Student: The target is rubredoxin from Sutterella, and the site is a patch of strands and neighbouring loops. The binder is a helical minibinder of 63 residues.

The target sequence is: MNDNEVSDDVLPTSLSGSDVSDGLDRLMRARITPEMHMQCKVCWFVYDPEEGLPEFGIEPGTPFNDLPEDWTCPECGHPKASFIPAEGF

The starting binder is: SEDWKEYYYYNRRFNRIIREGDATKEEIRELIRELEEFIEKVKKDLVRKIAEQMVAELEEMLS

Modelled complex:
Amino acid sequence: MNDNEVSDDVLPTSLSGSDVSDGLDRLMRARITPEMHMQCKVCWFVYDPEEGLPEFGIEPGTPFNDLPEDWTCPECGHPKASFIPAEGF
Amino acid sequence: SEDWKEYYYYNRRFNRIIREGDATKEEIRELIRELEEFIEKVKKDLVRKIAEQMVAELEEMLS
């Protein structure tokens, strides 16, 4: 029996399960709107969906959530997880 | 957008200063001066707010 199986307990007291991780990811993505500017917290590069990144093959109008999951900041190389909504939200 | 293109120019200079740490105080003061001029002309509030944060960080490096 694995300890991550919460079948013995309906309480979600353990947050290490895959269902919890998926739920947190969905909540974080749901807070990102299609027009939202996203800022790399490492280098402060800002992704503006209206502009896109045409030089990297990302069309204007591409929401941040539509960027490939393996997309990285063009300035510093950090992943999408390093981005937060830009200040002024 | 011209505001964002100009922002990215300053953002690259800012990151070089932060990451490499070899900029002279004069180079830092010059970037601050340019950013303050940019802040006066930029129309997008978000761009202005982030540029102002850059100035604050650079000023802290001078002190």

How do the two meet?

Tutor: All structures and binding effects here are computed predictions, with no experimental measurements behind them. Binder helix 1 lies along target Cys43, Trp44, Phe45 and Val46, and reaches the target's acidic Asp48 and Glu75. Helix 3 also meets target Trp44, along with His37, Ala86 and Glu87. Each mutant is built on and compared with the current lead, initially this starting design.

Student: What does p.Asn11Ser + p.Glu57Lys do to the binder?

Tutor: The modelled interface deteriorates. In the lead, binder Asn11 on helix 1 hydrogen-bonds to the backbone of target Cys43, and binder Glu57 on helix 3 rests against target Trp44. Serine may be too short for that bond, but the mutant cannot be placed reliably, and neither mutation can be blamed alone.

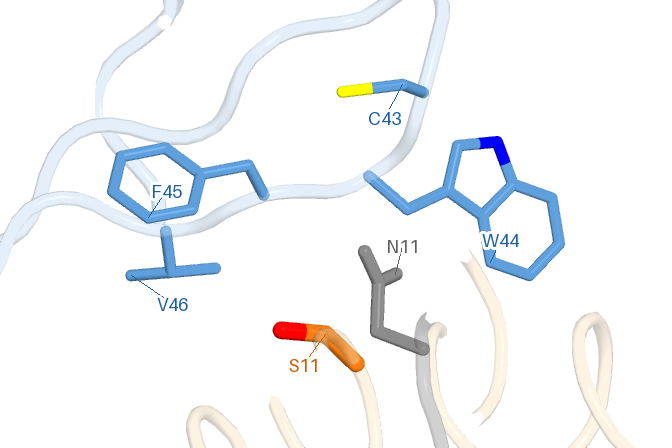
The mutation p.Asn11Ser is shown near target Cys43, Trp44, Phe45 and Val46, with the old side chain gray, the new one orange and target residues blue. Throughout, dashed lines are the polar contacts of just the one model drawn; the text follows the consensus of the predictions, so the two can differ.

Student: And p.Tyr7Phe + p.Met54Asp?

Tutor: The modelled interface deteriorates sharply, leaving the binder's position uncertain. Binder Tyr7 on helix 1 touches target Val46 and hydrogen-bonds to the backbone of target Trp44, while binder Met54 on helix 3 lies against that tryptophan. Phenylalanine lacks the bonding hydroxyl, and aspartate puts a charge where a nonpolar side chain sat. Either could be costly.

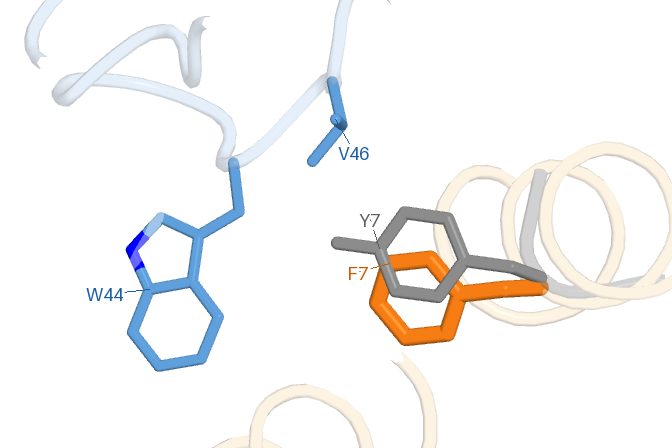
Target Trp44 and Val46 appear beside p.Tyr7Phe, with the mutant laid onto the earlier design's pose.

Student: How does p.Arg12Lys + p.Phe14Met fare?

Tutor: With this pair on helix 1, the modelled interface deteriorates. Binder Arg12 forms a salt bridge with target Glu75, and binder Phe14 leans on target Trp44. The replacements preserve charge and hydrophobicity respectively, so shape may matter, though there is no dependable pose to show which contact suffers.

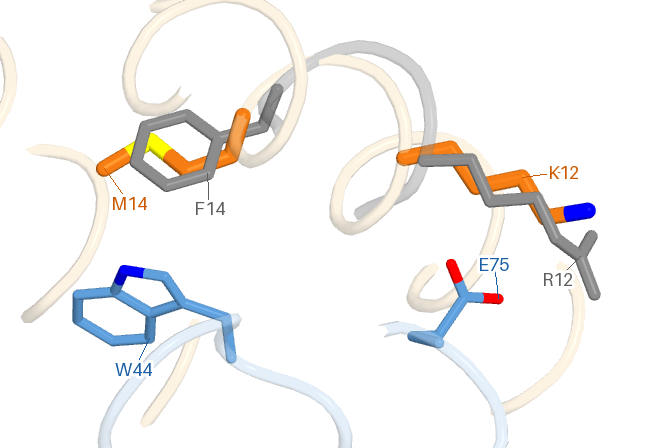
The pair p.Arg12Lys + p.Phe14Met is drawn with target Trp44 and Glu75.

Student: What about p.Tyr8His + p.Gln53Arg?

Tutor: The modelled interface improves, and this becomes the current lead. On helix 1, binder His8 loses tyrosine's hydrogen bond to the target Val46 backbone but sits against target Phe45 and Val46. On helix 3, binder Arg53 stays on target Trp44 and trades glutamine's bond to target Glu87 for packing and a backbone hydrogen bond at target Phe89. Binder Asn11 also gains contact with target Trp44. Arginine's reach may help, but the credit belongs to the pair.

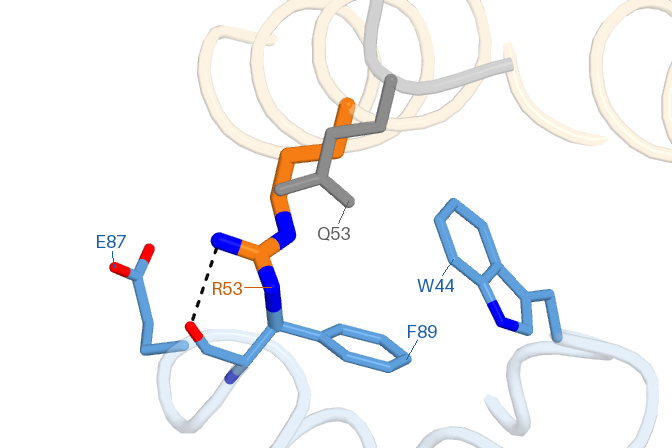
Target Trp44, Glu87 and Phe89 are shown around p.Gln53Arg.

Student: What happens with p.Arg12Ala + p.Arg53Thr?

Tutor: Here the modelled interface deteriorates. Binder Ala12 only grazes target Glu75, so the salt bridge is gone. Binder Thr53 keeps target Trp44 but loses Phe89, and binder Asn11 loses its contact with that tryptophan. Both new side chains seem too short for the old partners, though their effects are not separated.

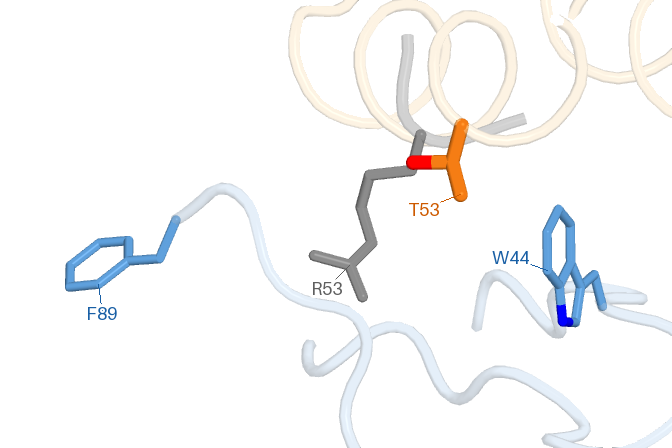
This view shows p.Arg53Thr with target Trp44 and Phe89.

Student: And p.Phe14Ile + p.Met54Phe?

Tutor: The modelled interface deteriorates greatly, and no reliable placement emerges. Binder Phe14 and Met54 both press on target Trp44 in the lead. A branched isoleucine and a rigid phenylalanine may fit around that ring less well than a flat ring and a flexible chain, suggesting that hydrophobicity alone is insufficient.

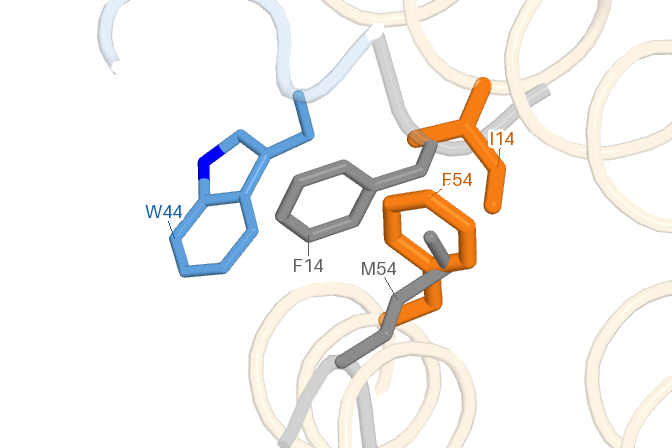
Target Trp44 is drawn with p.Phe14Ile + p.Met54Phe.

Student: What does p.Arg53Tyr do?

Tutor: It makes the modelled interface deteriorate. Binder Tyr53 still meets target Trp44, but the packing and backbone bond at target Phe89 disappear. Elsewhere, binder Ser1 loses a hydrogen bond to target Glu51. A stiff ring may adapt to this edge of the site less readily than arginine does.

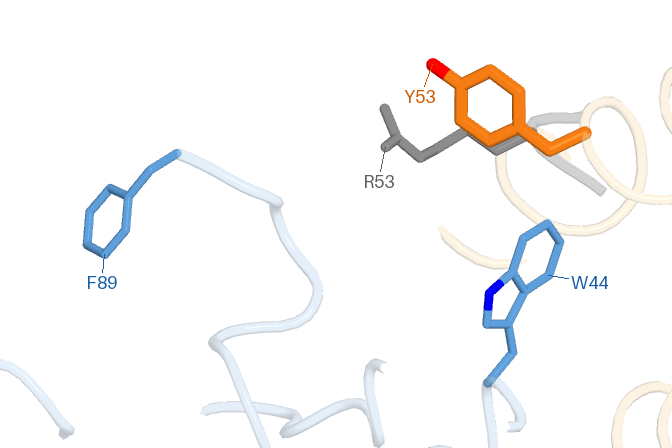
The mutation p.Arg53Tyr appears with target Trp44 and Phe89.

Student: How about p.His8Trp?

Tutor: Again the modelled interface deteriorates. Binder Trp8 keeps target Phe45, reaches target Glu51, and swaps packing against target Val46 for a bond to its backbone. Binder Trp4 also gains a hydrogen bond to target His37. However, binder Asn11 and Phe14 lose their packing against target Trp44, and binder Ser1 loses a bond to target Glu51. The larger ring may gain local contacts by shifting helix 1 away from more useful ones.

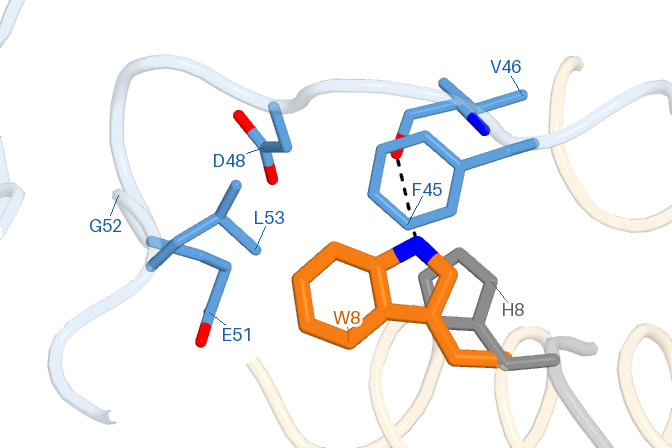
Target Phe45, Val46, Asp48 and Glu51 are among the residues shown around p.His8Trp.

Student: What comes of p.Asn11Asp?

Tutor: The modelled interface deteriorates severely. Binder Asn11 bonds to the target Cys43 backbone and touches target Trp44. Aspartate is nearly the same size, but it is charged and lacks the amide's hydrogen-bond donor. Losing that donor is a plausible cause, although the mutant's pose is too uncertain to confirm it.

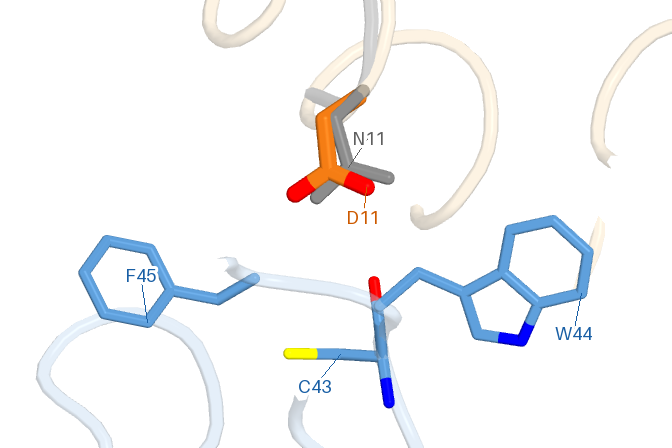
With the mutant laid onto the earlier design's pose, p.Asn11Asp is shown beside target Cys43, Trp44 and Phe45.

Student: And p.Leu46Ile?

Tutor: The modelled interface improves, so the mutation joins the current lead. On helix 3, binder Leu46 touches target His37, Ala86 and Glu87, and isoleucine retains His37 and Glu87. The gains lie nearby: binder Lys44 forms a salt bridge with target Asp48, and binder Ile50 settles against target Trp44 and Val46. Branching closer to the backbone may seat this helix differently.

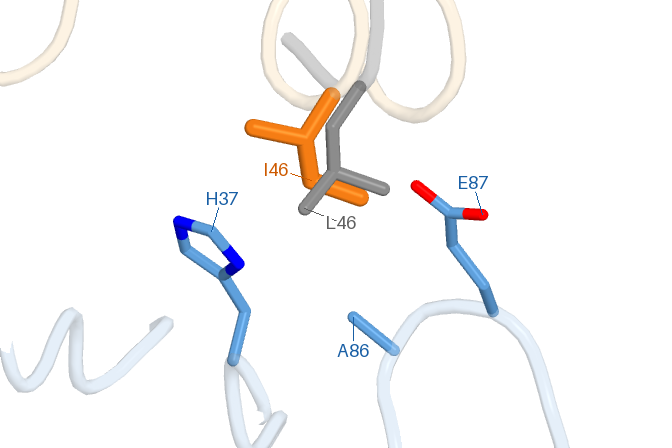
Target His37, Ala86 and Glu87 are drawn around p.Leu46Ile.

Student: How does p.Tyr7Thr + p.Arg12Glu fare?

Tutor: The modelled interface deteriorates steeply, with no trustworthy pose. Threonine at binder position 7 probably cannot reach tyrosine's partners, target Trp44 and Val46. Glutamate at binder position 12 would face target Glu75 with a like charge in place of a salt bridge. Either or both could be responsible.

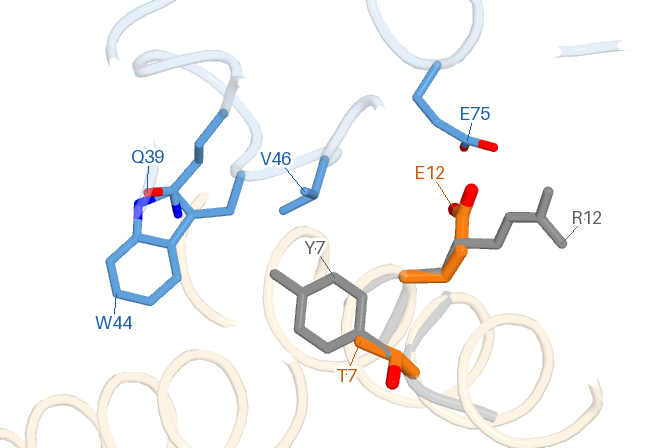
The mutant p.Tyr7Thr + p.Arg12Glu is laid onto the earlier design's pose, with target Gln39, Trp44, Val46 and Glu75.

Student: What about p.Glu59Arg?

Tutor: The modelled interface is essentially unchanged, and the current lead stays. Binder position 59 on helix 3 makes no lasting target contact with either side chain, which probably explains why reversing its charge matters so little.

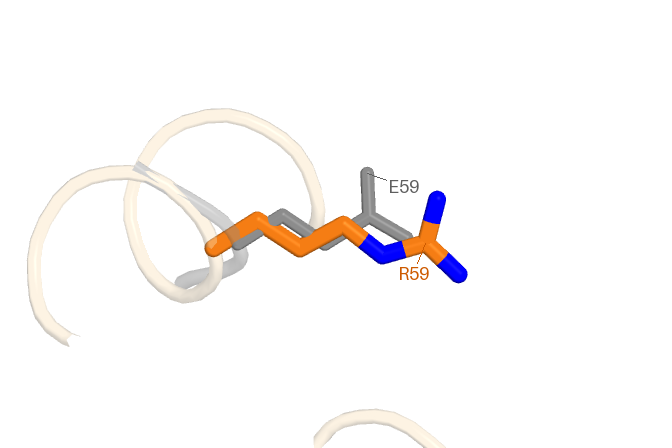
The mutation p.Glu59Arg is shown with no target residue close enough to draw.

Student: What happens with p.Arg12His?

Tutor: The modelled interface deteriorates sharply. Binder His12 scarcely reaches target Glu75, arginine's salt-bridge partner. Binder Ile50 also loses target Trp44, although binder Arg53 picks up packing against target Phe89. Histidine is shorter and mostly neutral, so this single mutation suggests that the position needs reach and positive charge.

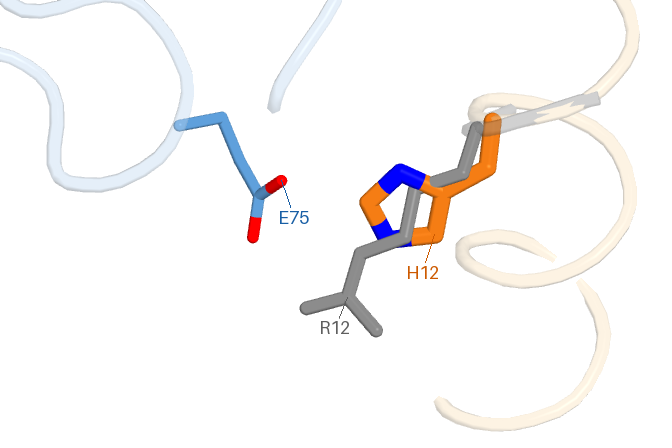
Target Glu75 is shown with p.Arg12His.

Student: And p.His8Arg + p.Ile50Val?

Tutor: With this pair the modelled interface improves, and both mutations enter the current lead. Binder Arg8 lies against target Phe45, as histidine does. On helix 3, binder Val50 only brushes target Gln39, Trp44 and Ala86, whereas isoleucine packs against Trp44 and Val46. Binder Lys49 gains a hydrogen bond to the target Glu87 backbone. The smaller valine might let the helix settle, but the contacts do not fully explain the gain or assign it to one mutation.

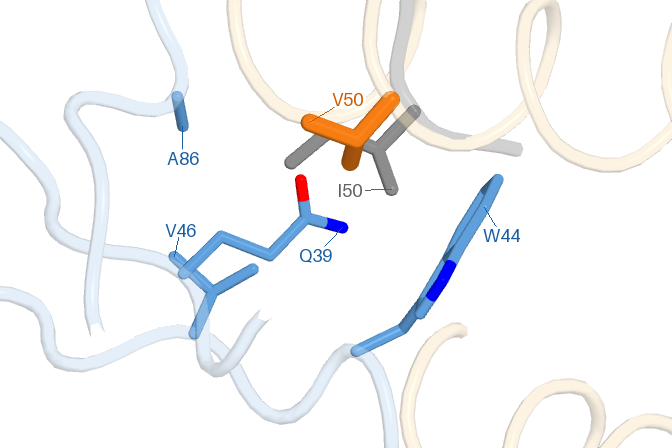
This view shows p.Ile50Val with target Gln39, Trp44, Val46 and Ala86.

Student: What does p.Glu26Gly + p.Arg53Glu do?

Tutor: The modelled interface holds about level, and neither mutation is kept. Binder position 26 on helix 2 has no persistent target contact either way. In this lead, binder Arg53 touches target Trp44 and bonds to the target Ala86 backbone, and glutamate keeps only the tryptophan contact. Binder Lys49 exchanges its bond to target Glu87 for packing. Positive charge at binder position 53 therefore seems dispensable, unless the glycine compensates.

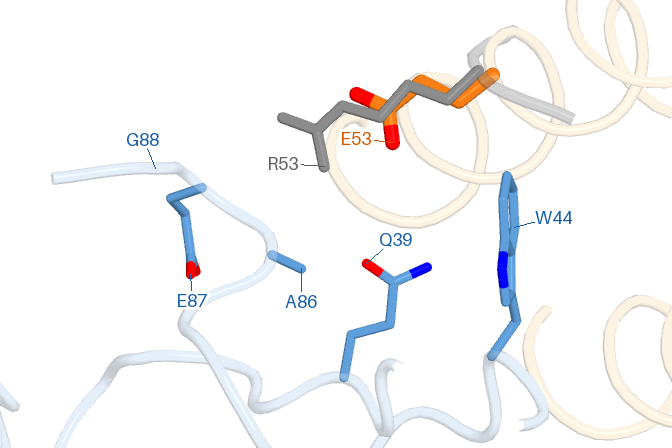
Target Gln39, Trp44, Ala86, Glu87 and Gly88 are drawn around p.Arg53Glu.

Student: How about p.Ser1Asp + p.Arg53Lys?

Tutor: The modelled interface deteriorates. At the binder's N-terminus, Asp1 keeps the backbone hydrogen bond to target Glu51, but loses serine's additional bond and brings a negative charge against that glutamate. Binder Lys53 stays on target Trp44 and bonds to target Gln39 instead of Ala86. Charge repulsion is a reasonable suspect, but the lysine may contribute.

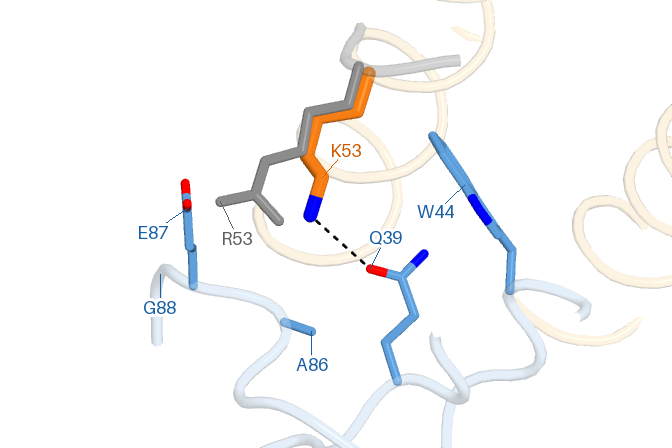
The mutation p.Arg53Lys appears with target Gln39, Trp44, Ala86, Glu87 and Gly88.

Student: Which design comes out best overall?

Tutor: The one carrying p.Tyr8Arg + p.Leu46Ile + p.Ile50Val + p.Gln53Arg. Its modelled interface improves greatly on the start and is predicted with confidence.

Its sequence is: SEDWKEYRYYNRRFNRIIREGDATKEEIRELIRELEEFIEKVKKDIVRKVAERMVAELEEMLS

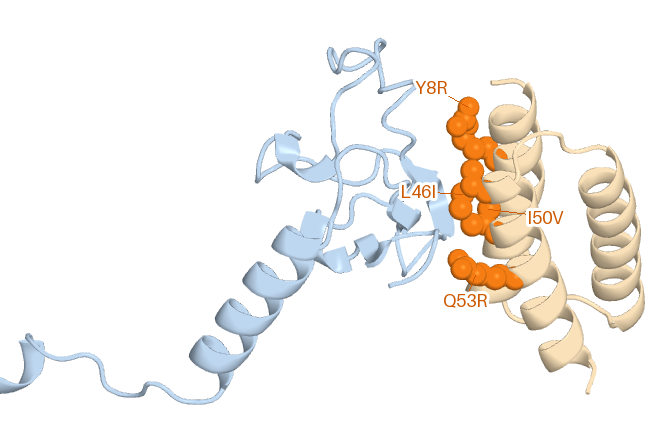
The whole final complex shows the target in pale blue and the binder in pale orange, with side chains that differ from the start as orange spheres.

Student: So what does this target want from a binder?

Tutor: The predictions favor a close fit around target Trp44, supplied by binder Asn11, Phe14, Arg53 and Met54. They also favor polar groups that meet the target's backbone: the hydroxyl of binder Tyr7 at target Trp44, and the amides of binder Asn11 and Asn15 at target Cys43. Around this core, the target's acids take complementary partners, with binder Arg12 at Glu75, binder Trp4 and Lys44 at Asp48, and binder Ser1 at Glu51.

Single mutations give the clearest support, in the binder, for a neutral amide at 11, arginine at 12 and isoleucine at 46. Arg8 and Val50 are favored as a pair, the evidence for positions 1, 7, 14 and 54 comes only from double mutants, and Trp4, Asn15 and Lys44 are never varied. Position 53 does well with arginine and appears to tolerate glutamate.

The predictions disfavor acidic side chains at binder position 11 and probably at 1, 12 and 54, as well as histidine at 12, tryptophan at 8 and tyrosine at 53. Around target Trp44, even swapping one set of hydrophobic side chains for another can cost predicted binding.